# Shaping a nanobody against an Fe-S metabolism associated domain

The target was a bacterial Fe-S metabolism associated domain-containing protein, or possibly one domain of it. The site combined a helical surface of hydrophobic and basic side chains with neighboring, largely polar loops.

Target sequence: MSDIRNKMEELKNEFSIFDDPREKYIYLVDIAKKSPGVNPADQNDNNKVYGCTSQAWILCEEGSDKTYNFHTDSDAMIVKGLLFILQRLFNGHNKKEILSINGDNILKEIGLGDSISSQRTNGFGAAIHKIQNELVV

Starting nanobody sequence: EVQLVESGGGLVQAGGSLRLSCAASGSISDALEVGWYRQAPGKQRVVVASIFVGGTIVYSNSVKGRFTISRDNAKNTVYLQMNSLKPEDTAVYYCWLDILGGLEYWGQGTQVTVSS

Folding the sequences together gives this model.
């Protein structure tokens, strides 16, 4: 399985096709359309991401091999796209691998750092903090 | 730098209609996203409808089929046509736009109250 750094490089390559920030934004919407989301029953307070300007949820499932699989959703399409990227990056990894990632750098490293508003980047950070805090517990 | 002013809110009976307008002080033609959020008393602000660069339009499930978002770039104005209003639609409605991936602007909001 690719490490998280390899997945980040793959995403960077996907976004590098576009010179225009507007095209990167359109691609992010296309990513969001591919997300299956989260069943309404799992859109509850335990799974909710606080600190976002929109509603967002992350469902965390631990496998028998101590790897994690996340399911994500949001009522805002851009946030849904960002969370699906986060889901792609962390799925199939163990606690140590996920906790080793500095969430503050992810968007910049995949080529979206200047394409997404500060409120959306703060919401993305809140989602990463929720994941990492739950794994420490 | 860009100011957004919402109008068209008010009191309306269930089943009725309202049209919200959002006048921007600057051009909206290059916006990455324009849209409407709403906040009911004691609730989190939530998305209602958005128009994205590239032309995609998205509605929340609770308003789909009843609300229509549109824009007039020549007037720098975004609209929300709200039909078949329900008491659950009662909220402060905020216009919102995202320009150039780092410049977000919010209006002060307009109250919509739907009585049963």
């Amino acid at each position: 399985m690719s490490d998280i750094r390899n997945k980040m490089e793959e995403l960077k390559n996907e976004f590098s096709i576009f010179d225009d920030p507007r095209e990167k934004y359109i691609y992010l919407v296309d990513i969001a359309k591919k997300s299956p989301g989260v069943n309404p029953a799992d859109q509850n307070d335990n799974n909710k991401v606080y600190g976002c300007t929109s509603q967002a949820w992350i469902l965390c499932e631990e496998g028998s091999d101590k790897t994690y699989n996340f399911h994500t959703d949001s009522d805002a399409m851009i946030v849904k796209g960002l969370l699906f990227i986060l889901q792609r990056l962390f799925n199939g990894h163990n606690k140590k691998e996920i906790l080793s990632i500095n969430g503050d750098n992810i968007l910049k490293e995949i080529g979206l750092g200047d394409s997404i508003s500060s409120q959306r980047t703060n919401g993305f950070g809140a989602a990463i903090h929720k994941i990492q805090n739950e794994l420490v517990v | 730098e860009v100011q957004l002013v919402e109008s068209g809110g008010g009191l309306v009976q269930a089943g009725g209609s309202l049209r919200l307008s959002c006048a921007a002080s600057g051009s909206i033609s290059d916006a990455l996203e324009v849209g409407w959020y709403r906040q009911a008393p004691g609730k989190q602000r939530v998305v209602v409808a958005s128009i994205f660069v590239g032309g995609t339009i998205v509605y929340s499930n609770s308003v789909k089929g009843r609300f229509t978002i549109s824009r007039d770039n020549a007037k720098n104005t975004v609209y929300l046509q709200m039909n078949s209003l329900k008491p659950e639609d009662t909220a402060v409605y905020y216009c919102w736009l995202d320009i150039l991936g780092g410049l977000e602007y919010w209006g002060q909001g307009t109250q919509v109250t739907v009585s049963s």

Residues are numbered sequentially along each chain, without an antibody numbering scheme. The binder's CDR1 and CDR2 loops lay against target R22, Y25, I26 and V29, with CDR2 also reaching M77 and I78, while CDR3 and part of the framework faced target S117 to R120.

All structures were computed, so every effect on binding is a prediction rather than a measurement. Each trial was compared with the template, meaning the best design up to that point.

## Trial 1: S29G

Binder S29, in CDR1, only grazed target R22. Relative to the template, S29G made the predicted interaction neither stronger nor weaker. Glycine remained at the fringe of R22, suggesting that the serine side chain had contributed little. The replacement was not kept.

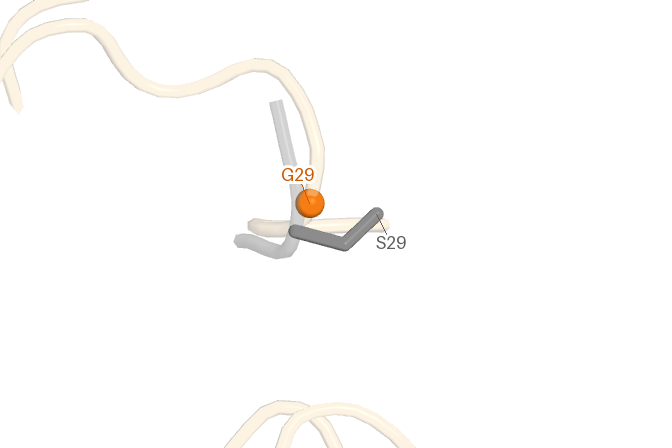
S29G, with the old side chain gray and the new residue orange; target residues, blue in the close-ups, are too distant to be drawn here. These views use one predicted model apiece and draw its polar contacts as dashes; the discussion ignores those that don't recur across predictions.

## Trial 2: V58D

Binder V58, in CDR2, made marginal contact with target M77. V58D pushed predicted binding upward and entered the template. Aspartate packed against M77, although binder W106 lost its hydrogen bond to target Q119. A short, polar side chain may have suited this position, where a target loop ran into a helix.

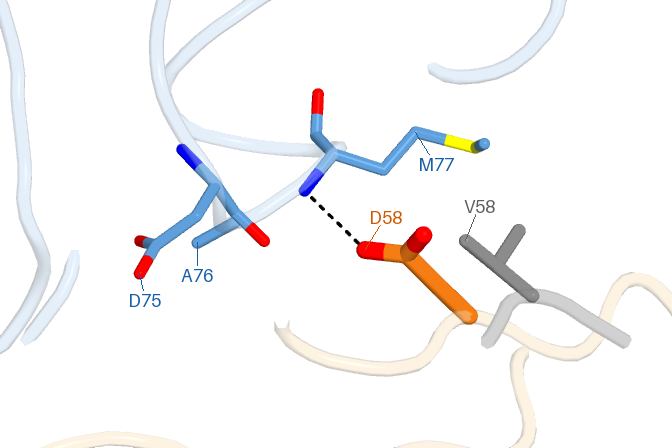
V58D beside target D75, A76 and M77.

## Trial 3: V53L

Binder V53, in CDR2, rested against target R22 and Y25. The computed verdict on V53L was that it destabilized binding, so valine stayed. Leucine retained R22 but exchanged Y25 for I26. The shorter, beta-branched valine perhaps fitted this helical surface more closely.

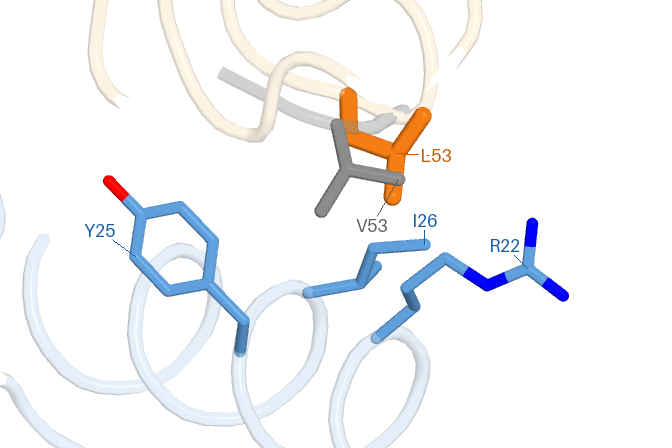
V53L beside target R22, Y25 and I26.

## Trial 4: Y59L

Binder Y59, in CDR2, had no consistent contact with the target. With Y59L, binding was expected to be essentially untouched, and the template stood. Leucine only brushed target D75, so the position probably mattered little to the interface.

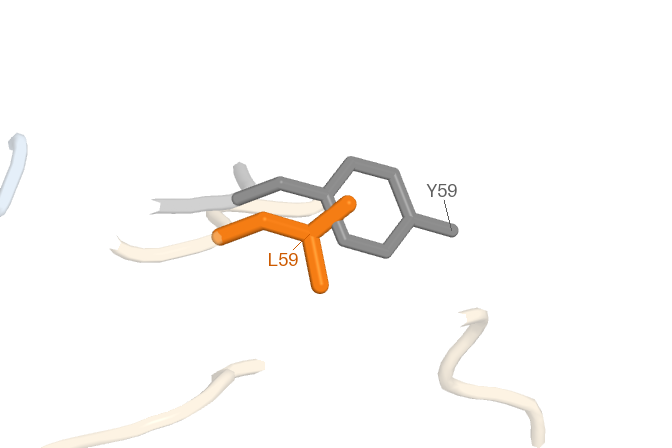
Y59L, with no target residue near enough to be drawn.

## Trial 5: E33W

Binder E33, in CDR1, formed a hydrogen bond with target Y25 and a salt bridge with R120. Introduced into the template, E33W was a severe setback for predicted binding and was discarded. The binder could no longer be placed reliably on the target. The likely cause was the exchange of a carboxylate linking two parts of the site for a bulky, uncharged ring.

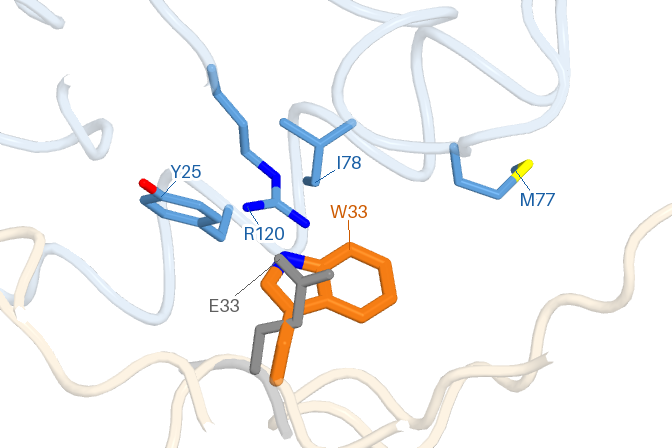
E33W with target Y25, M77, I78 and R120.

## Trial 6: D58Y

Binder D58 lay against target M77. The D58Y variant showed a loss in computed affinity, and aspartate was retained. Tyrosine also packed against M77, so that contact did not explain the difference. Aspartate's small size or its charge may have been what counted.

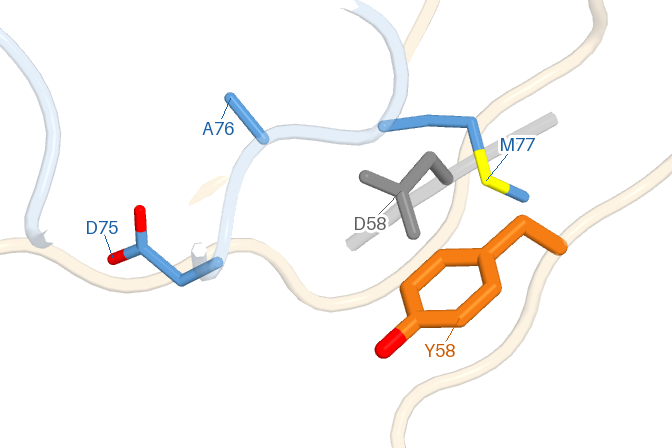
D58Y beside target D75, A76 and M77.

## Trial 7: G102Q

Binder G102, in CDR3, lightly touched target D114, I116 and S117. G102Q made the modeled interaction stronger than the template's and was carried forward with V58D. Glutamine packed against S117, plausibly reaching across a gap that glycine, having no side chain, left open.

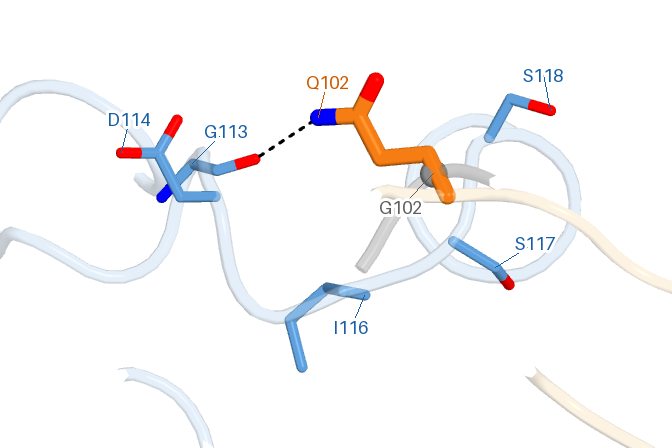
G102Q with target G113, D114 and I116 to S118.

## Trial 8: F52I and D58I

In CDR2, binder F52 covered target V29, M77 and I78, while binder D58 also met M77. Together, F52I and D58I pushed predicted binding downward, and neither was kept. I52 contacted target Y25 and V29, I58 stayed against M77, and binder T56 lost its hold on target K33. Poorer hydrophobic coverage or removal of the aspartate could have been responsible, but the pair did not separate these effects.

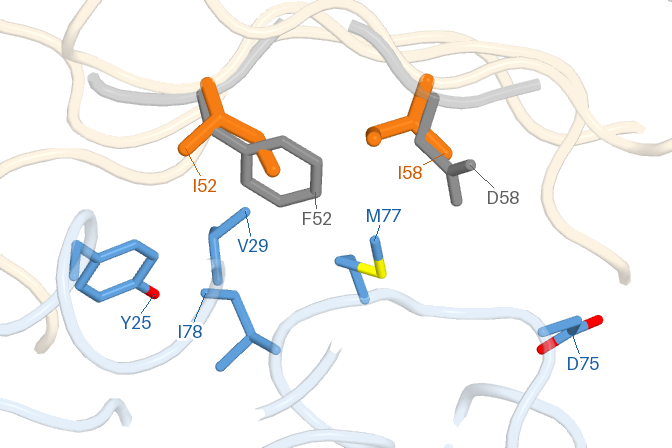
F52I and D58I with target Y25, V29, D75, M77 and I78.

## Trial 9: G54M

Binder G54, in CDR2, scarcely reached target I26. G54M was predicted to be strongly destabilizing for binding and was rejected. Methionine packed against I26, and the framework contacts shifted: binder V47 gained a backbone hydrogen bond with target T53, while binder Q44, V46 and V47 lost contacts with target K48, Q55 and D75, respectively. The long side chain may have been hard to accommodate, although the contacts did not clearly explain so large a loss.

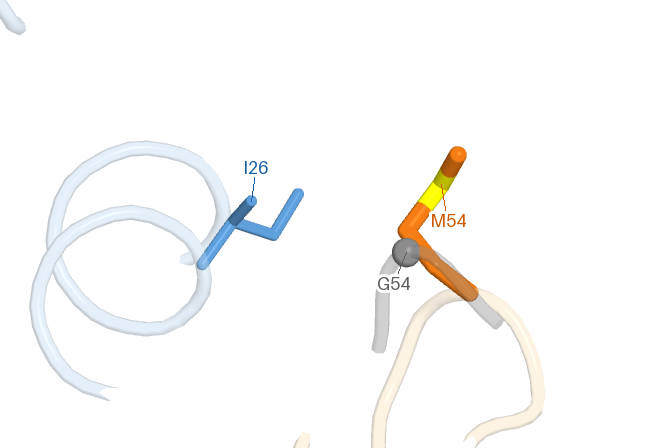
G54M beside target I26.

## Trial 10: E33T and E104M

Binder E33 linked target Y25 and R120, while binder E104, in CDR3, hydrogen-bonded to target S117 and the backbone of Q119. With E33T and E104M, binding was expected to be badly compromised, and the template was unchanged. No dependable binding arrangement emerged. Removing both carboxylates probably dismantled the polar network on this side of the site, though neither replacement could be blamed alone.

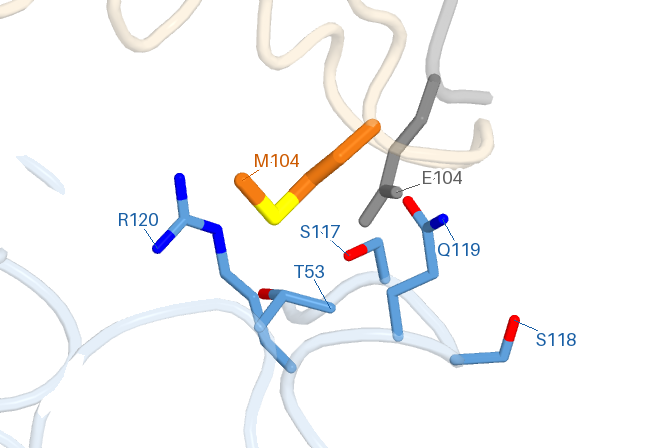
E104M with target T53 and S117 to R120.

## Trial 11: T56R

Binder T56, in CDR2, sat against target V29 and K33 and hydrogen-bonded to the latter. T56R was a setback for predicted binding and was dropped. Arginine still touched K33, but brought a positive charge close to it and lost the hydrogen bond. Repulsion may have outweighed the new bonds from binder D98 to target Y25 and R120.

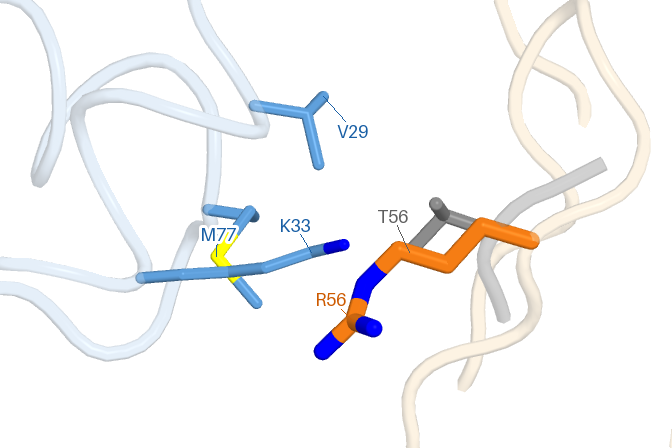
T56R beside target V29, K33 and M77.

## Trial 12: T56K

T56K placed lysine at the same position, where threonine had met target V29 and K33. This variant showed a large loss in computed affinity, and threonine stayed. Lysine formed a salt bridge with the target's D30 and touched K33 without a hydrogen bond, while binder E104 lost its bonds to target S117 and Q119. Both replacements suggested that a long, basic side chain was poorly suited here, even when it found an acidic partner.

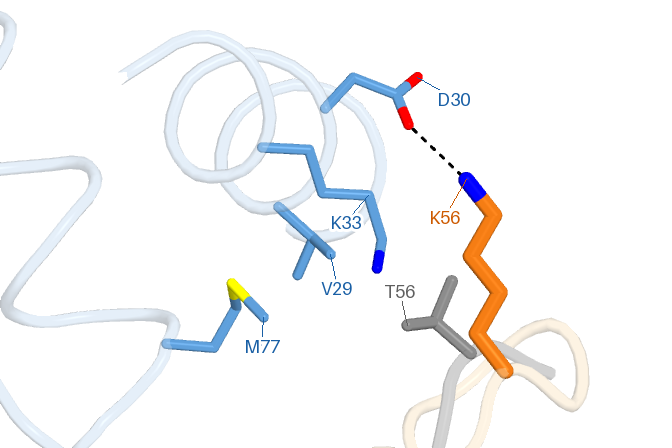
T56K beside target V29, D30, K33 and M77.

## Trial 13: F52L and G54D

Binder F52 lay over target V29, M77 and I78, and binder G54 grazed target I26. Relative to the template, F52L with G54D strengthened the predicted interaction, and both were adopted. L52 packed against I78 and D54 against I26. In the framework, binder Y37 gained contact with target T53, and binder V47 bonded to the T53 backbone and rested on target S54.

Much the same framework shift, including the lost contacts with target K48, Q55 and D75, had accompanied G54M, so it could not alone explain either outcome. Aspartate may have been easier to accommodate than methionine, but its contribution could not be separated from that of F52L.

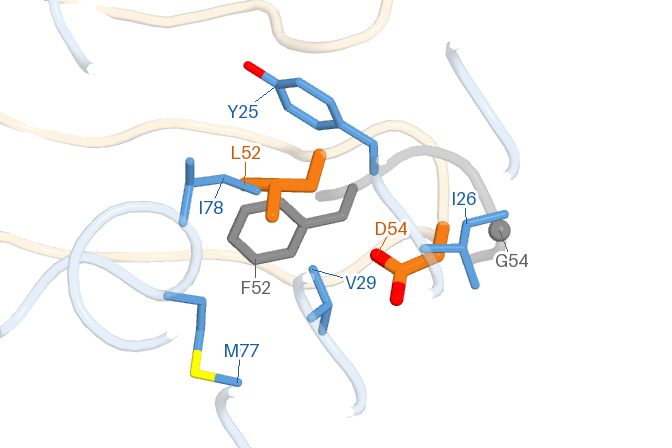
F52L and G54D with target Y25, I26, V29, M77 and I78.

## Trial 14: D98M and Q102G

In CDR3, binder D98 brushed target Y25 and S117, while binder Q102 now contacted target D114 and hydrogen-bonded to the I116 backbone. D98M with Q102G lowered predicted binding, and the pair was set aside. Methionine packed against Y25 and S117, glycine hardly reached D114, and binder W96 lost contact with target Q119. The added packing apparently did not repay the loss of polar groups.

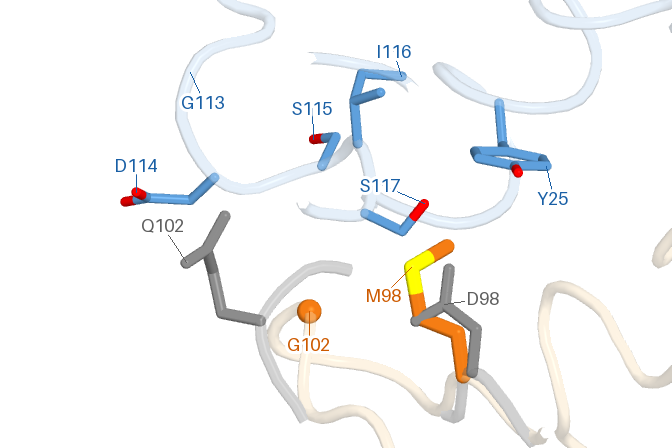
D98M and Q102G with target Y25 and G113 to S117.

## Trial 15: Q102G

Q102G alone removed the binder side chain at the position that met target D114 and I116. The computed verdict was neutral for binding, so the template kept glutamine. Glycine made no lasting target contact, suggesting that glutamine's earlier benefit depended on the surrounding design. The comparison also pointed to D98M, alone or in combination, as the source of the preceding loss.

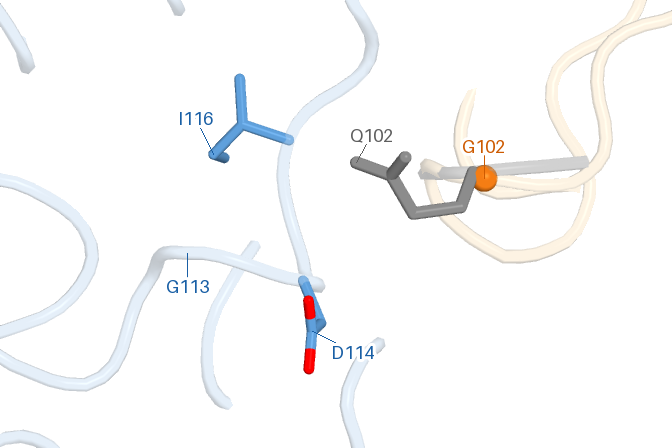
Q102G beside target G113, D114 and I116.

## Trial 16: D30S and D58V

The binder's D30, in CDR1, formed a salt bridge with target R22. Binder D58 contacted target A76 and M77 and hydrogen-bonded to the M77 backbone. With D30S and D58V, binding was expected to be severely compromised, and both aspartates were retained. Serine only grazed R22, and valine touched M77 but had no side-chain group to bond with its backbone. Either missing polar interaction, or both, could have accounted for the decline.

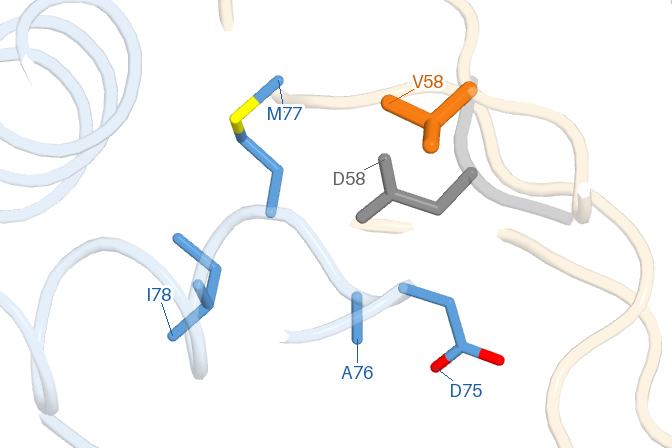
D58V beside target D75, A76, M77 and I78.

## Trial 17: L52I and E104D

Binder L52 rested on target I78, while binder E104 contacted target S117 and hydrogen-bonded to S118. Introduced together, L52I and E104D were a neutral change for predicted binding and were not adopted. Isoleucine met target V29 and I78, and aspartate bonded to S118 and Q119, although binder E33 lost its hydrogen bond to target Y25. Preserving the hydrophobic and acidic character of the two positions probably allowed the interface to adjust.

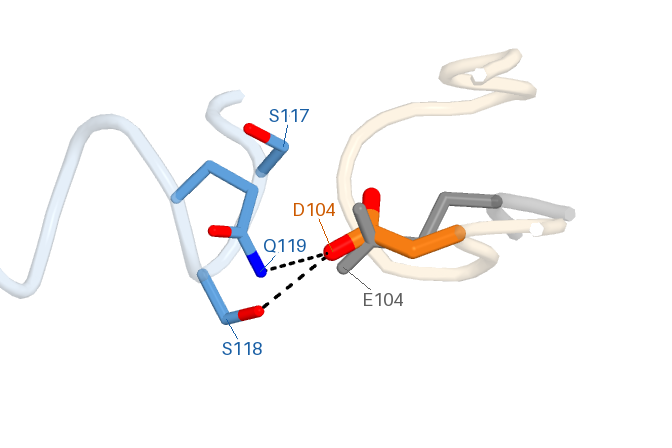
E104D beside target S117, S118 and Q119.

## Trial 18: D98E and E104T

Binder D98 lay at the fringe of target Y25 and S117, and binder E104 engaged target S117 and S118. The variant carrying D98E and E104T showed a large loss in computed affinity and was discarded. E98 hydrogen-bonded to Y25 and the S117 backbone, but T104 only skimmed S117 and Q119, and binder W96 lost its packing against Q119. Removing the acid at 104 was a plausible cause, though the longer side chain at 98 may also have contributed.

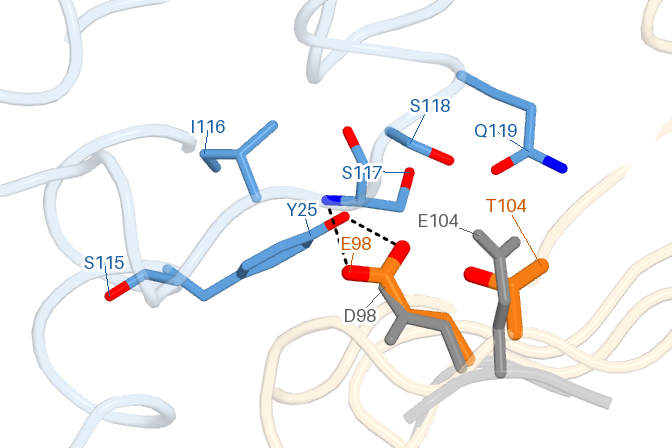
D98E and E104T with target Y25 and S115 to Q119.

## The design with F52L, G54D, V58D and G102Q

The best design overall was the template established in trial 13. It was predicted to bind far better than the starting nanobody, with moderate confidence in the modeled interface.

Final nanobody sequence: EVQLVESGGGLVQAGGSLRLSCAASGSISDALEVGWYRQAPGKQRVVVASILVDGTIDYSNSVKGRFTISRDNAKNTVYLQMNSLKPEDTAVYYCWLDILGQLEYWGQGTQVTVSS

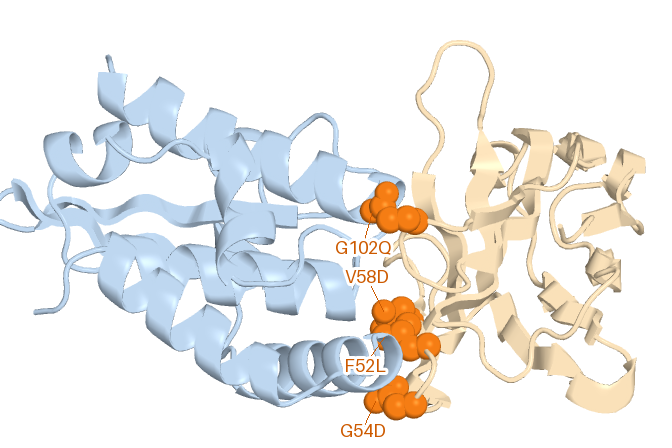
The final complex, with the target pale blue, the binder pale orange and the side chains that differ from the start as orange spheres.

## What this target wants from a binder

The predictions favored acidic binder residues at several points: D30 against target R22, E33 between target Y25 and R120, D58 at the backbone of target M77, and glutamate or aspartate at 104 beside target S117 to Q119. Single replacements supported the choices at 33 and 58, whereas the evidence for 30 and 104 came from pairs.

On the hydrophobic surface around target I26 and I78, they favored binder V53, with leucine or isoleucine at 52 in the company of D54. Small, polar T56 was preferred near target K33. Binder Q102 helped in one template but was dispensable in a later one. Binder L32, Y37, V47, N61, W96, G101 and W106 also contacted the target in the final model, but were never varied.

The predictions argued against bulky replacements such as tryptophan at 33, methionine at 54 and tyrosine at 58, against long, basic side chains at 56, and probably against methionine at 98. Above all, they favored preserving the acidic anchors, since new contacts elsewhere did not rescue the variants that lacked one.